# Mutations in a minibinder against dipteran prefoldin subunit 2

The binder covered a long helical face of prefoldin subunit 2 from Diptera, running from polar and acidic side chains to aliphatic ones, together with an adjoining pair of strands. All structures and binding outcomes here were predicted from models of the interface, and none was measured.

Target sequence: MSSEQIKNAKLIENEFQQLRNEQRNLVDNLGTLEMDLKEHKNVIETLKTVDPDRKCFRLIDGLLCERTVRVVMPQLIENKDLLEKNITKVTEDIIKKGEQINKYKQEHNIKFRGERAAGAGE

Starting binder, 93 residues: MSEEEIKKEFIEAYEEALKVFEEFEKAIKEGKSIDVKMKYFEEFLPLFKRARSLLEELEASPDPDPDFLEEARRQIRRLSLRADLMAVLMGIN

Backbone model:
């Protein structure tokens, strides 16, 4: 292989790994959003059984701020709805990134496939 | 502390905080007294504060690790949310 071919192969591999890292980060973010959604749903279900005038607290900038269930419940539901929308968006982004990765691999794979039939087994 | 020691301490504080939160959730389900729930909240907050402080040290690093920091920021957000949810549930019997 020429010096230019080796340099190009390294650039291709580096970009491929960057795409894989980006997808991994999206998957990690999705996991966080799903955990947060689960906890919001759990608290919302608990609060549904409680008198709306019952005192509760919010932790805002390190301060316990007194609220009522009546005020807090809509705030939690709004956050839950935003989490659901964010999960949908991130899920779509994971799929798009996967398509981008597959196209990149396909564009460069003909050269590797012909020379490396027993490759890493993706 | 070295950067690797700070990362280790961060992970330990984060994981312990999550364990305390799980015990709080168990206490809620079992109908434990407010004193028990308050004890878990008081145990959680110092761990959360410590994890936050360790992240600040990592962000001040002259040679930051962007992948670790991105995950650590997500983990701090998880703890911040859980602290707020514990506060919401503290007065509920």
């Amino acid at each position: 292989m020429s010096s230019e071919q080796i340099k190009n192969a390294k650039l291709i591999e580096n970009e491929f790994q960057q795409l894989r890292n980006e997808q991994r980060n999206l998957v990690d973010n999705l996991g966080t959003l799903e955990m947060d959604l689960k906890e919001h749903k759990n608290v919302i279900e608990t609060l549904k059984t409680v008198d709306p005038d019952r005192k509760c607290f919010r932790l805002i900038d390190g301060l316990l701020c007194e609220r009522t269930v009546r005020v807090v419940m809509p705030q939690l539901i709004e956050n839950k709805d935003l989490l659901e929308k964010n999960i949908t968006k991130v899920t779509e982004d994971i799929i798009k990134k996967g398509e981008q990765i597959n196209k990149y691999k396909q564009e460069h794979n003909i050269k590797f496939r012909g020379e490396r039939a027993a490759g890493a087994g993706e | 502390m070295s950067e690797e020691e700070i990362k280790k301490e961060f992970i330990e504080a984060y994981e312990e905080a999550l364990k305390v939160f799980e015990e709080f959730e168990k206490a809620i389900k079992e109908g434990k007294s407010i004193d028990v729930k308050m004890k878990y909240f008081e145990e959680f907050l110092p761990l959360f504060k410590r994890a936050r402080s360790l992240l600040e040290e990592l962000e001040a690093s002259p040679d930051p690790d962007p992948d670790f920091l991105e995950e650590a920021r997500r983990q701090i957000r998880r703890l911040s949310l859980r602290a707020d949810l514990m506060a919401v549930l503290m007065g509920i019997n």

Each mutant was built on and compared with the reference, the best design up to that point, initially the starting binder. Target residues are labelled as such; all others belong to the binder.

## p.Phe21Tyr and p.Arg74Tyr

Phe21, in helix 1, lay against target Glu39. Arg74, in helix 3, contacted target Asp28 and Asn29 and formed a salt bridge with the former. Two tyrosines in their place were predicted to impair binding. Tyr21 gained a hydrogen bond to target Glu39, while Tyr74 touched only target Asn29. Losing the positive charge may have outweighed the new bond, but the mutations were not separated here.

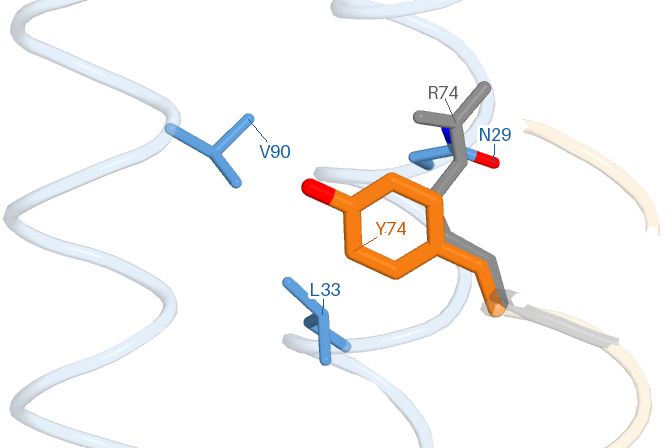
The p.Arg74Tyr site near target Asn29 and Leu33, with the old binder overlaid on the new pose (old side chain gray, new orange, target residues blue). Only one of the repeated predictions is pictured each time, with dashes for its possible hydrogen bonds; some don't hold up in repeat predictions, and the text doesn't count them.

## p.Asp84Tyr

Asp84, in helix 3, formed a salt bridge with target Arg58 and a hydrogen bond to the backbone of target Leu59. Tyrosine was computed to be unfavorable. Its ring rested on target Arg58 and Leu76, but both polar bonds disappeared, as did several contacts near the binder's C terminus. Packing apparently could not replace the carboxylate.

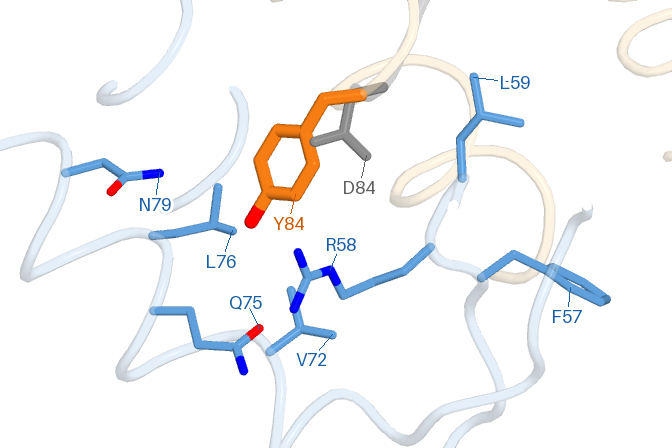
The p.Asp84Tyr site with target Arg58, Leu59 and Leu76.

## p.Arg74Lys

Arg74, the partner of target Asp28, was next changed alone to lysine. The mutation was predicted to be tolerated, scoring about level with the reference, which was retained. Lys74 made no persistent target contact, suggesting that this salt bridge was dispensable when a flexible, positive side chain remained.

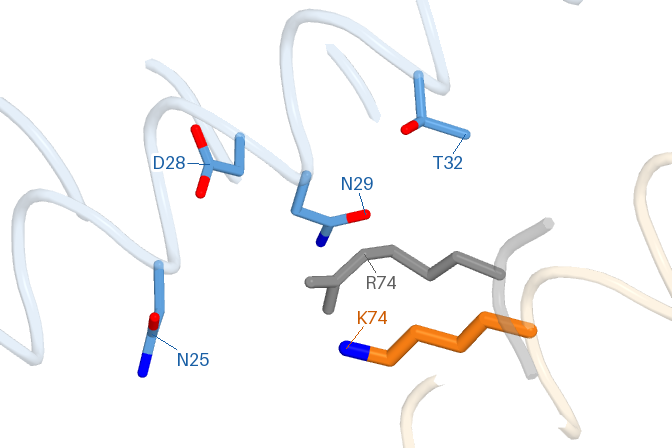
The p.Arg74Lys site with target Asp28 and Asn29.

## p.Val88Ile and p.Gly91Arg

Val88, late in helix 3, touched target Leu47 and Val72 and shared a backbone hydrogen bond with target Phe57. Gly91, in the terminal loop, bonded through its backbone to target Arg54. Together, the mutations were predicted to improve binding, and this mutant became the reference.

Ile88 kept the valine's contacts and also reached target Arg58 and Leu76. Arg91 preserved the backbone bond and laid its side chain against target Phe57. Fuller coverage of this largely hydrophobic patch probably helped, although neither mutation could be credited individually.

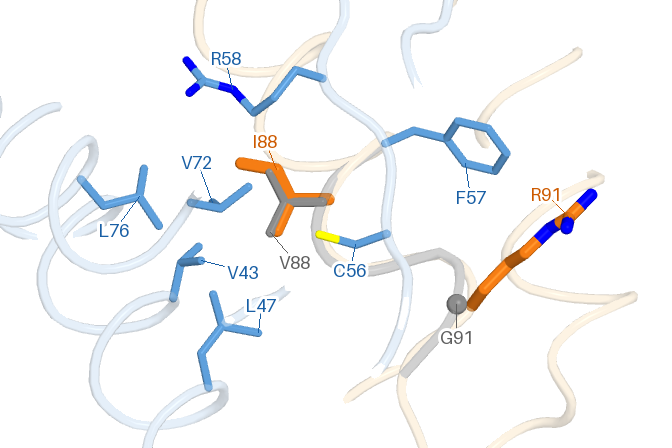
The p.Val88Ile and p.Gly91Arg sites with target Leu47, Phe57, Val72 and Leu76.

## p.Asp84Tyr in the Ile88/Arg91 background

Asp84 still engaged target Arg58 and Leu59 when tyrosine was introduced into the new reference. This mutant was far inferior by the score. Tyr84 again lay on target Arg58 and Leu76 without either polar bond. A new salt bridge between Arg91 and target Glu66 evidently did not compensate.

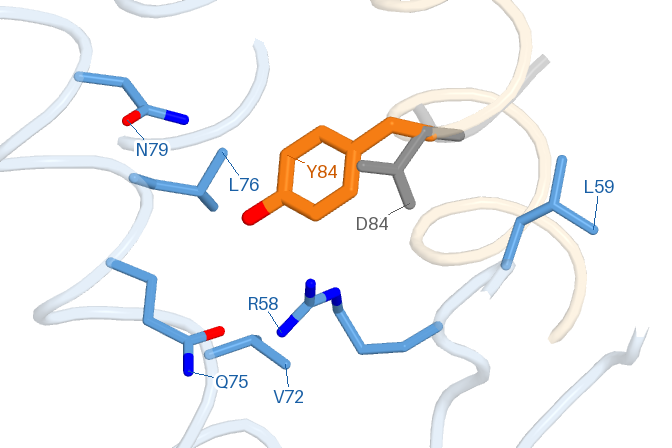
The p.Asp84Tyr site with target Arg58, Leu59 and Leu76.

## p.Arg82Lys and p.Ile92Ser

Arg82, in helix 3, formed a salt bridge with target Asp36, and Ile92, in the terminal loop, touched target Val50. The combined change was expected to hurt binding. Lys82 bridged to both target Asp36 and Glu39, whereas Ser92 had no lasting contact. The lost hydrophobic side chain was the likelier cause, though this mutant alone could not establish that.

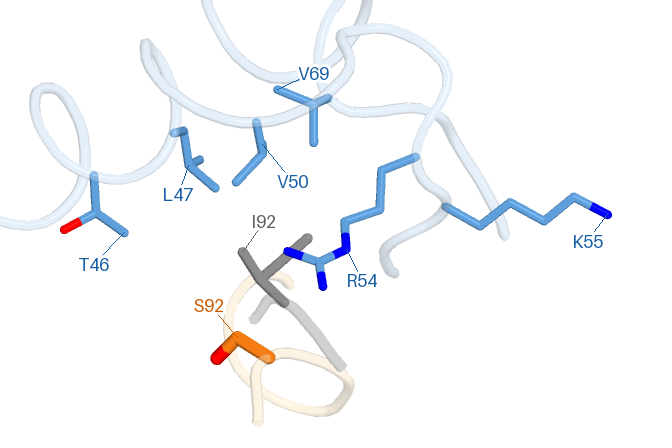
The p.Ile92Ser site with target Leu47, Val50 and Arg54.

## p.Leu45Phe and p.Leu81Phe

Leu45, in helix 2, only grazed target Leu59, while Leu81, in helix 3, rested on target Asp36 and His40. Phenylalanine at both positions was predicted to be damaging. Phe45 made fuller contact with target Leu59, and Phe81 kept the leucine's partners. These contacts did not explain the result, although a bulky ring may have suited the polar surroundings of position 81 poorly.

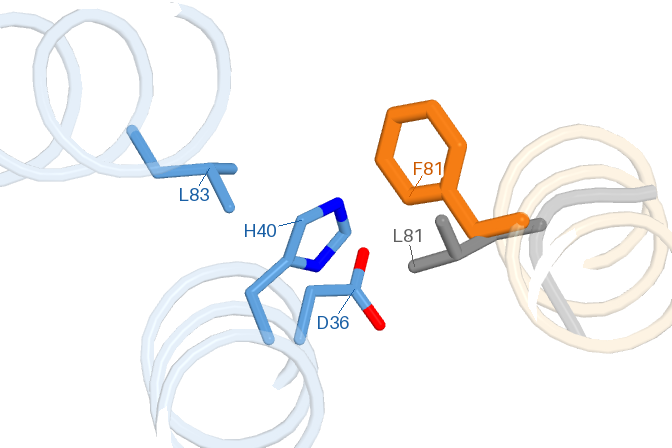
The p.Leu81Phe site with target Asp36 and His40.

## p.Asp84Val

Valine replaced Asp84, the residue bonded to target Arg58 and the Leu59 backbone. The mutation was computed to be strongly unfavorable. The complex could not be modelled with confidence, so no new contacts could be assigned. Since a small hydrophobic residue fared badly just as a large aromatic one had, the missing carboxylate seemed a better explanation than bulk.

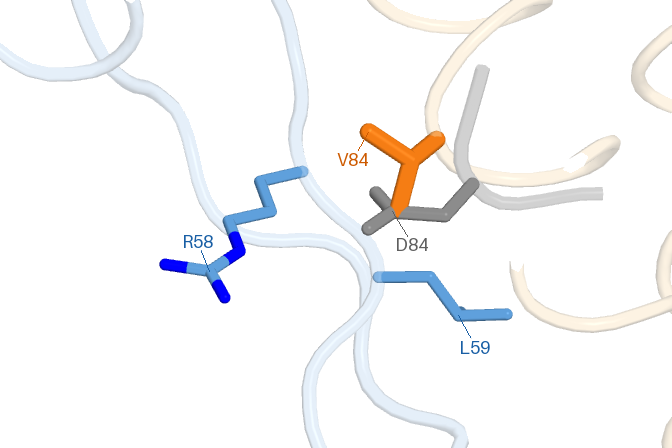
The p.Asp84Val site with target Arg58 and Leu59.

## p.Leu45Trp and p.Leu81Thr

Leu45, just within reach of target Leu59, became tryptophan, and Leu81, against target Asp36 and His40, became threonine. The pair was predicted to be advantageous and was carried forward in a new reference.

Trp45 settled against target Leu59, Thr81 touched only target Asp36, and Arg74 gained a hydrogen bond to target Asn29. Phe45 had also reached that leucine, so the contact alone did not account for the gain. The larger indole, a small polar residue beside the target's aspartate, or both may have been responsible.

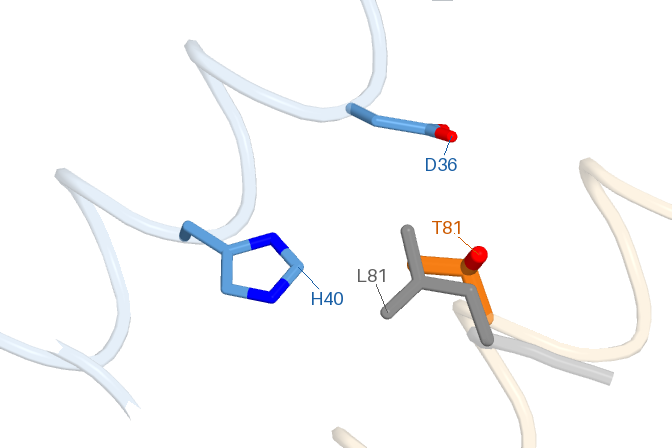
The p.Leu81Thr site with target Asp36 and His40.

## p.Glu25Tyr

Glu25, in helix 1, sat close to the like charge of target Glu39. Tyrosine here was inferior by the score. It removed that charge pairing and contacted target Asn42, so the contacts offered no clear reason for the predicted loss.

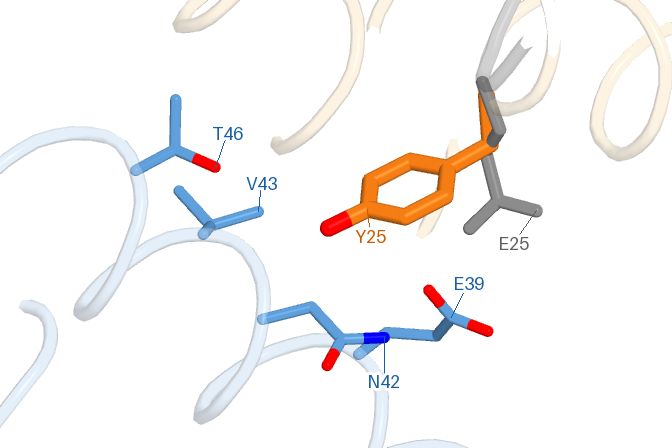
The p.Glu25Tyr site with target Glu39 and Asn42.

## p.Arg74Tyr

Arg74 now had both a salt bridge with target Asp28 and a hydrogen bond to target Asn29. Tyrosine, this time introduced alone, was predicted to impair binding. It scarcely reached target Asn29, and Arg78 and Thr81 lost their packing against target Met35 and Asp36, respectively. Because lysine had earlier been tolerated without steady contacts, the cost probably came from lost charge or a rigid ring, more than from any particular bond.

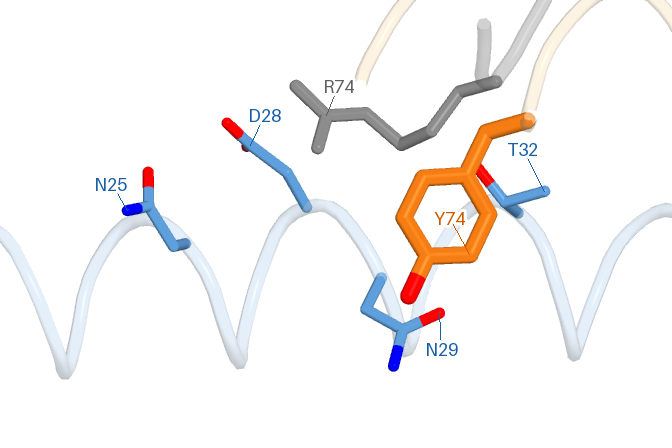
The p.Arg74Tyr site with target Asp28 and Asn29.

## p.Arg82Lys

Arg82, paired with target Asp36, was changed to lysine with Ile92 left intact. This mutation was expected to help binding, and the mutant became the reference. Lys82 lay along target Glu39 and formed its salt bridge there instead, while Ile92 gained contact with target Leu47. Lysine may have been better placed to offset this glutamate, which also faced the binder's Glu25. The result pointed to Ser92 as the liability in the earlier pair, although the backgrounds differed.

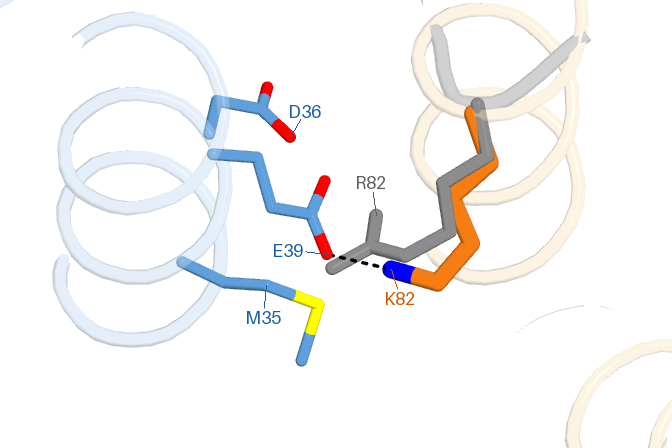
The p.Arg82Lys site with target Asp36 and Glu39.

## p.Arg78His

Arg78, in helix 3, hydrogen-bonded to target Thr32 and lay across that residue and target Met35. Histidine was computed to be unfavorable. It kept the packing but bonded to target Asp36 instead, and Arg74 lost its bond to target Asn29. A shorter, mostly neutral side chain probably complemented this acidic stretch less well.

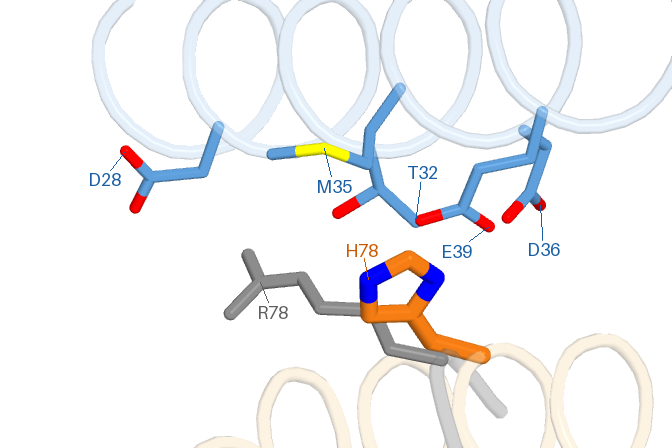
The p.Arg78His site with target Thr32, Met35 and Asp36.

## p.Leu85Asn

Leu85, in helix 3, nestled against target Glu39, His40 and Val43. Asparagine was predicted to be damaging. It retained only target Val43, and both Phe21 and Lys82 lost their packing on target Glu39. The leucine's nonpolar bulk likely helped seat this part of the interface.

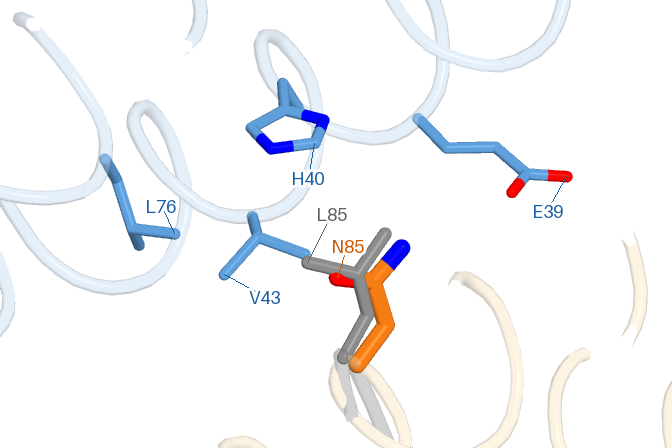
The p.Leu85Asn site with target Glu39, His40 and Val43.

## p.Leu85Lys and p.Arg91Gln

Leu85, against target Glu39, His40 and Val43, became lysine, and Arg91, contacting target Arg54 and Phe57, became glutamine. The double mutant was expected to hurt binding. Lys85 formed a salt bridge with target Glu39 and a hydrogen bond to target Asn42, and still touched target Val43, but no longer His40. Gln91 preserved the arginine's contacts. As with asparagine, poorer packing at position 85 was a plausible cause, though a contribution from Gln91 could not be excluded.

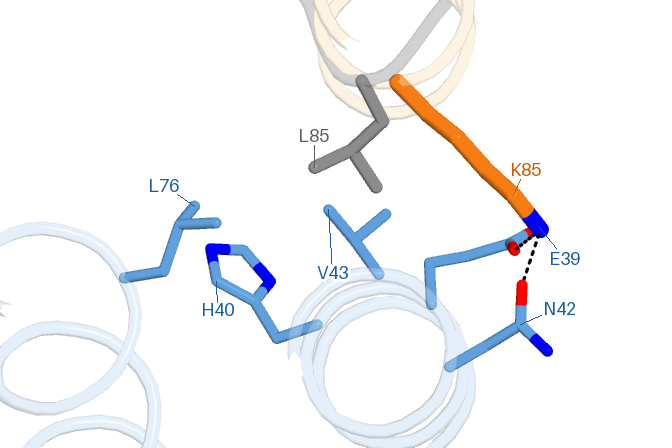
The p.Leu85Lys site with target Glu39, His40, Asn42 and Val43.

## p.Ser2Tyr and p.Asp84Tyr

Ser2, in the N-terminal loop, had no regular contact with the target, whereas Asp84 bonded to target Arg58 and Leu59. The double tyrosine mutant was inferior by the score. Tyr2 also stayed off the target, and Tyr84 touched only target Leu76. Loss of the aspartate's bonds was again the probable reason.

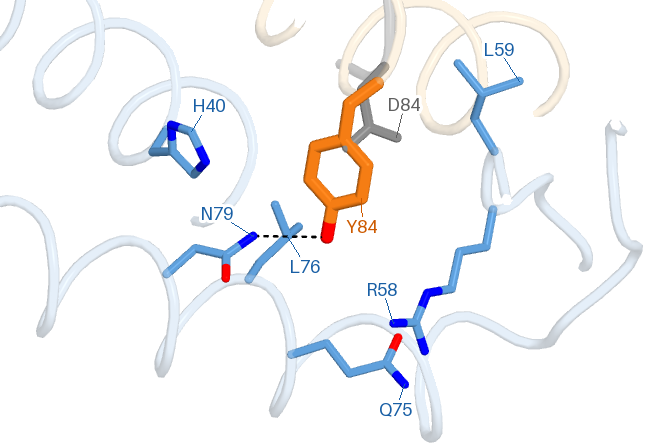
The p.Asp84Tyr site with target Arg58, Leu59 and Leu76.

## The best design and the target's preferences

The best design carried p.Leu45Trp, p.Leu81Thr, p.Arg82Lys, p.Val88Ile and p.Gly91Arg. It was predicted to bind far better than the starting binder, with a confidently modelled interface.

Final binder: MSEEEIKKEFIEAYEEALKVFEEFEKAIKEGKSIDVKMKYFEEFWPLFKRARSLLEELEASPDPDPDFLEEARRQIRRLSTKADLMAILMRIN

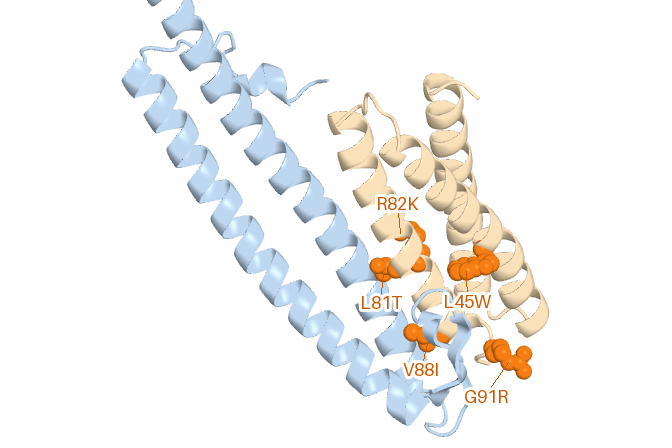
The final complex, with the target pale blue, the binder pale orange and side chains differing from the start shown as orange spheres.

Helix 3 and the terminal loop carried most of the interface. Along the target's acidic stretch from Asp28 to Glu39, the predictions favored flexible, positive side chains: arginine or lysine at binder position 74, arginine at 78 and lysine at 82. Their clearest preference was for aspartate at 84, facing target Arg58 and the Leu59 backbone.

Toward the target's hydrophobic patch around Val43, Leu47 and Val50, they favored leucine at 85 and, less certainly, isoleucine at 92. Ile88 with Arg91, and Trp45 with Thr81, were supported only as pairs.

The predictions argued against tyrosine or valine at 84, tyrosine at 25 or 74, histidine at 78, paired phenylalanines at 45 and 81, and polar residues at 85 and probably 92. New contacts did not by themselves make a design better, particularly when they displaced a matched charge or well-seated hydrophobic packing.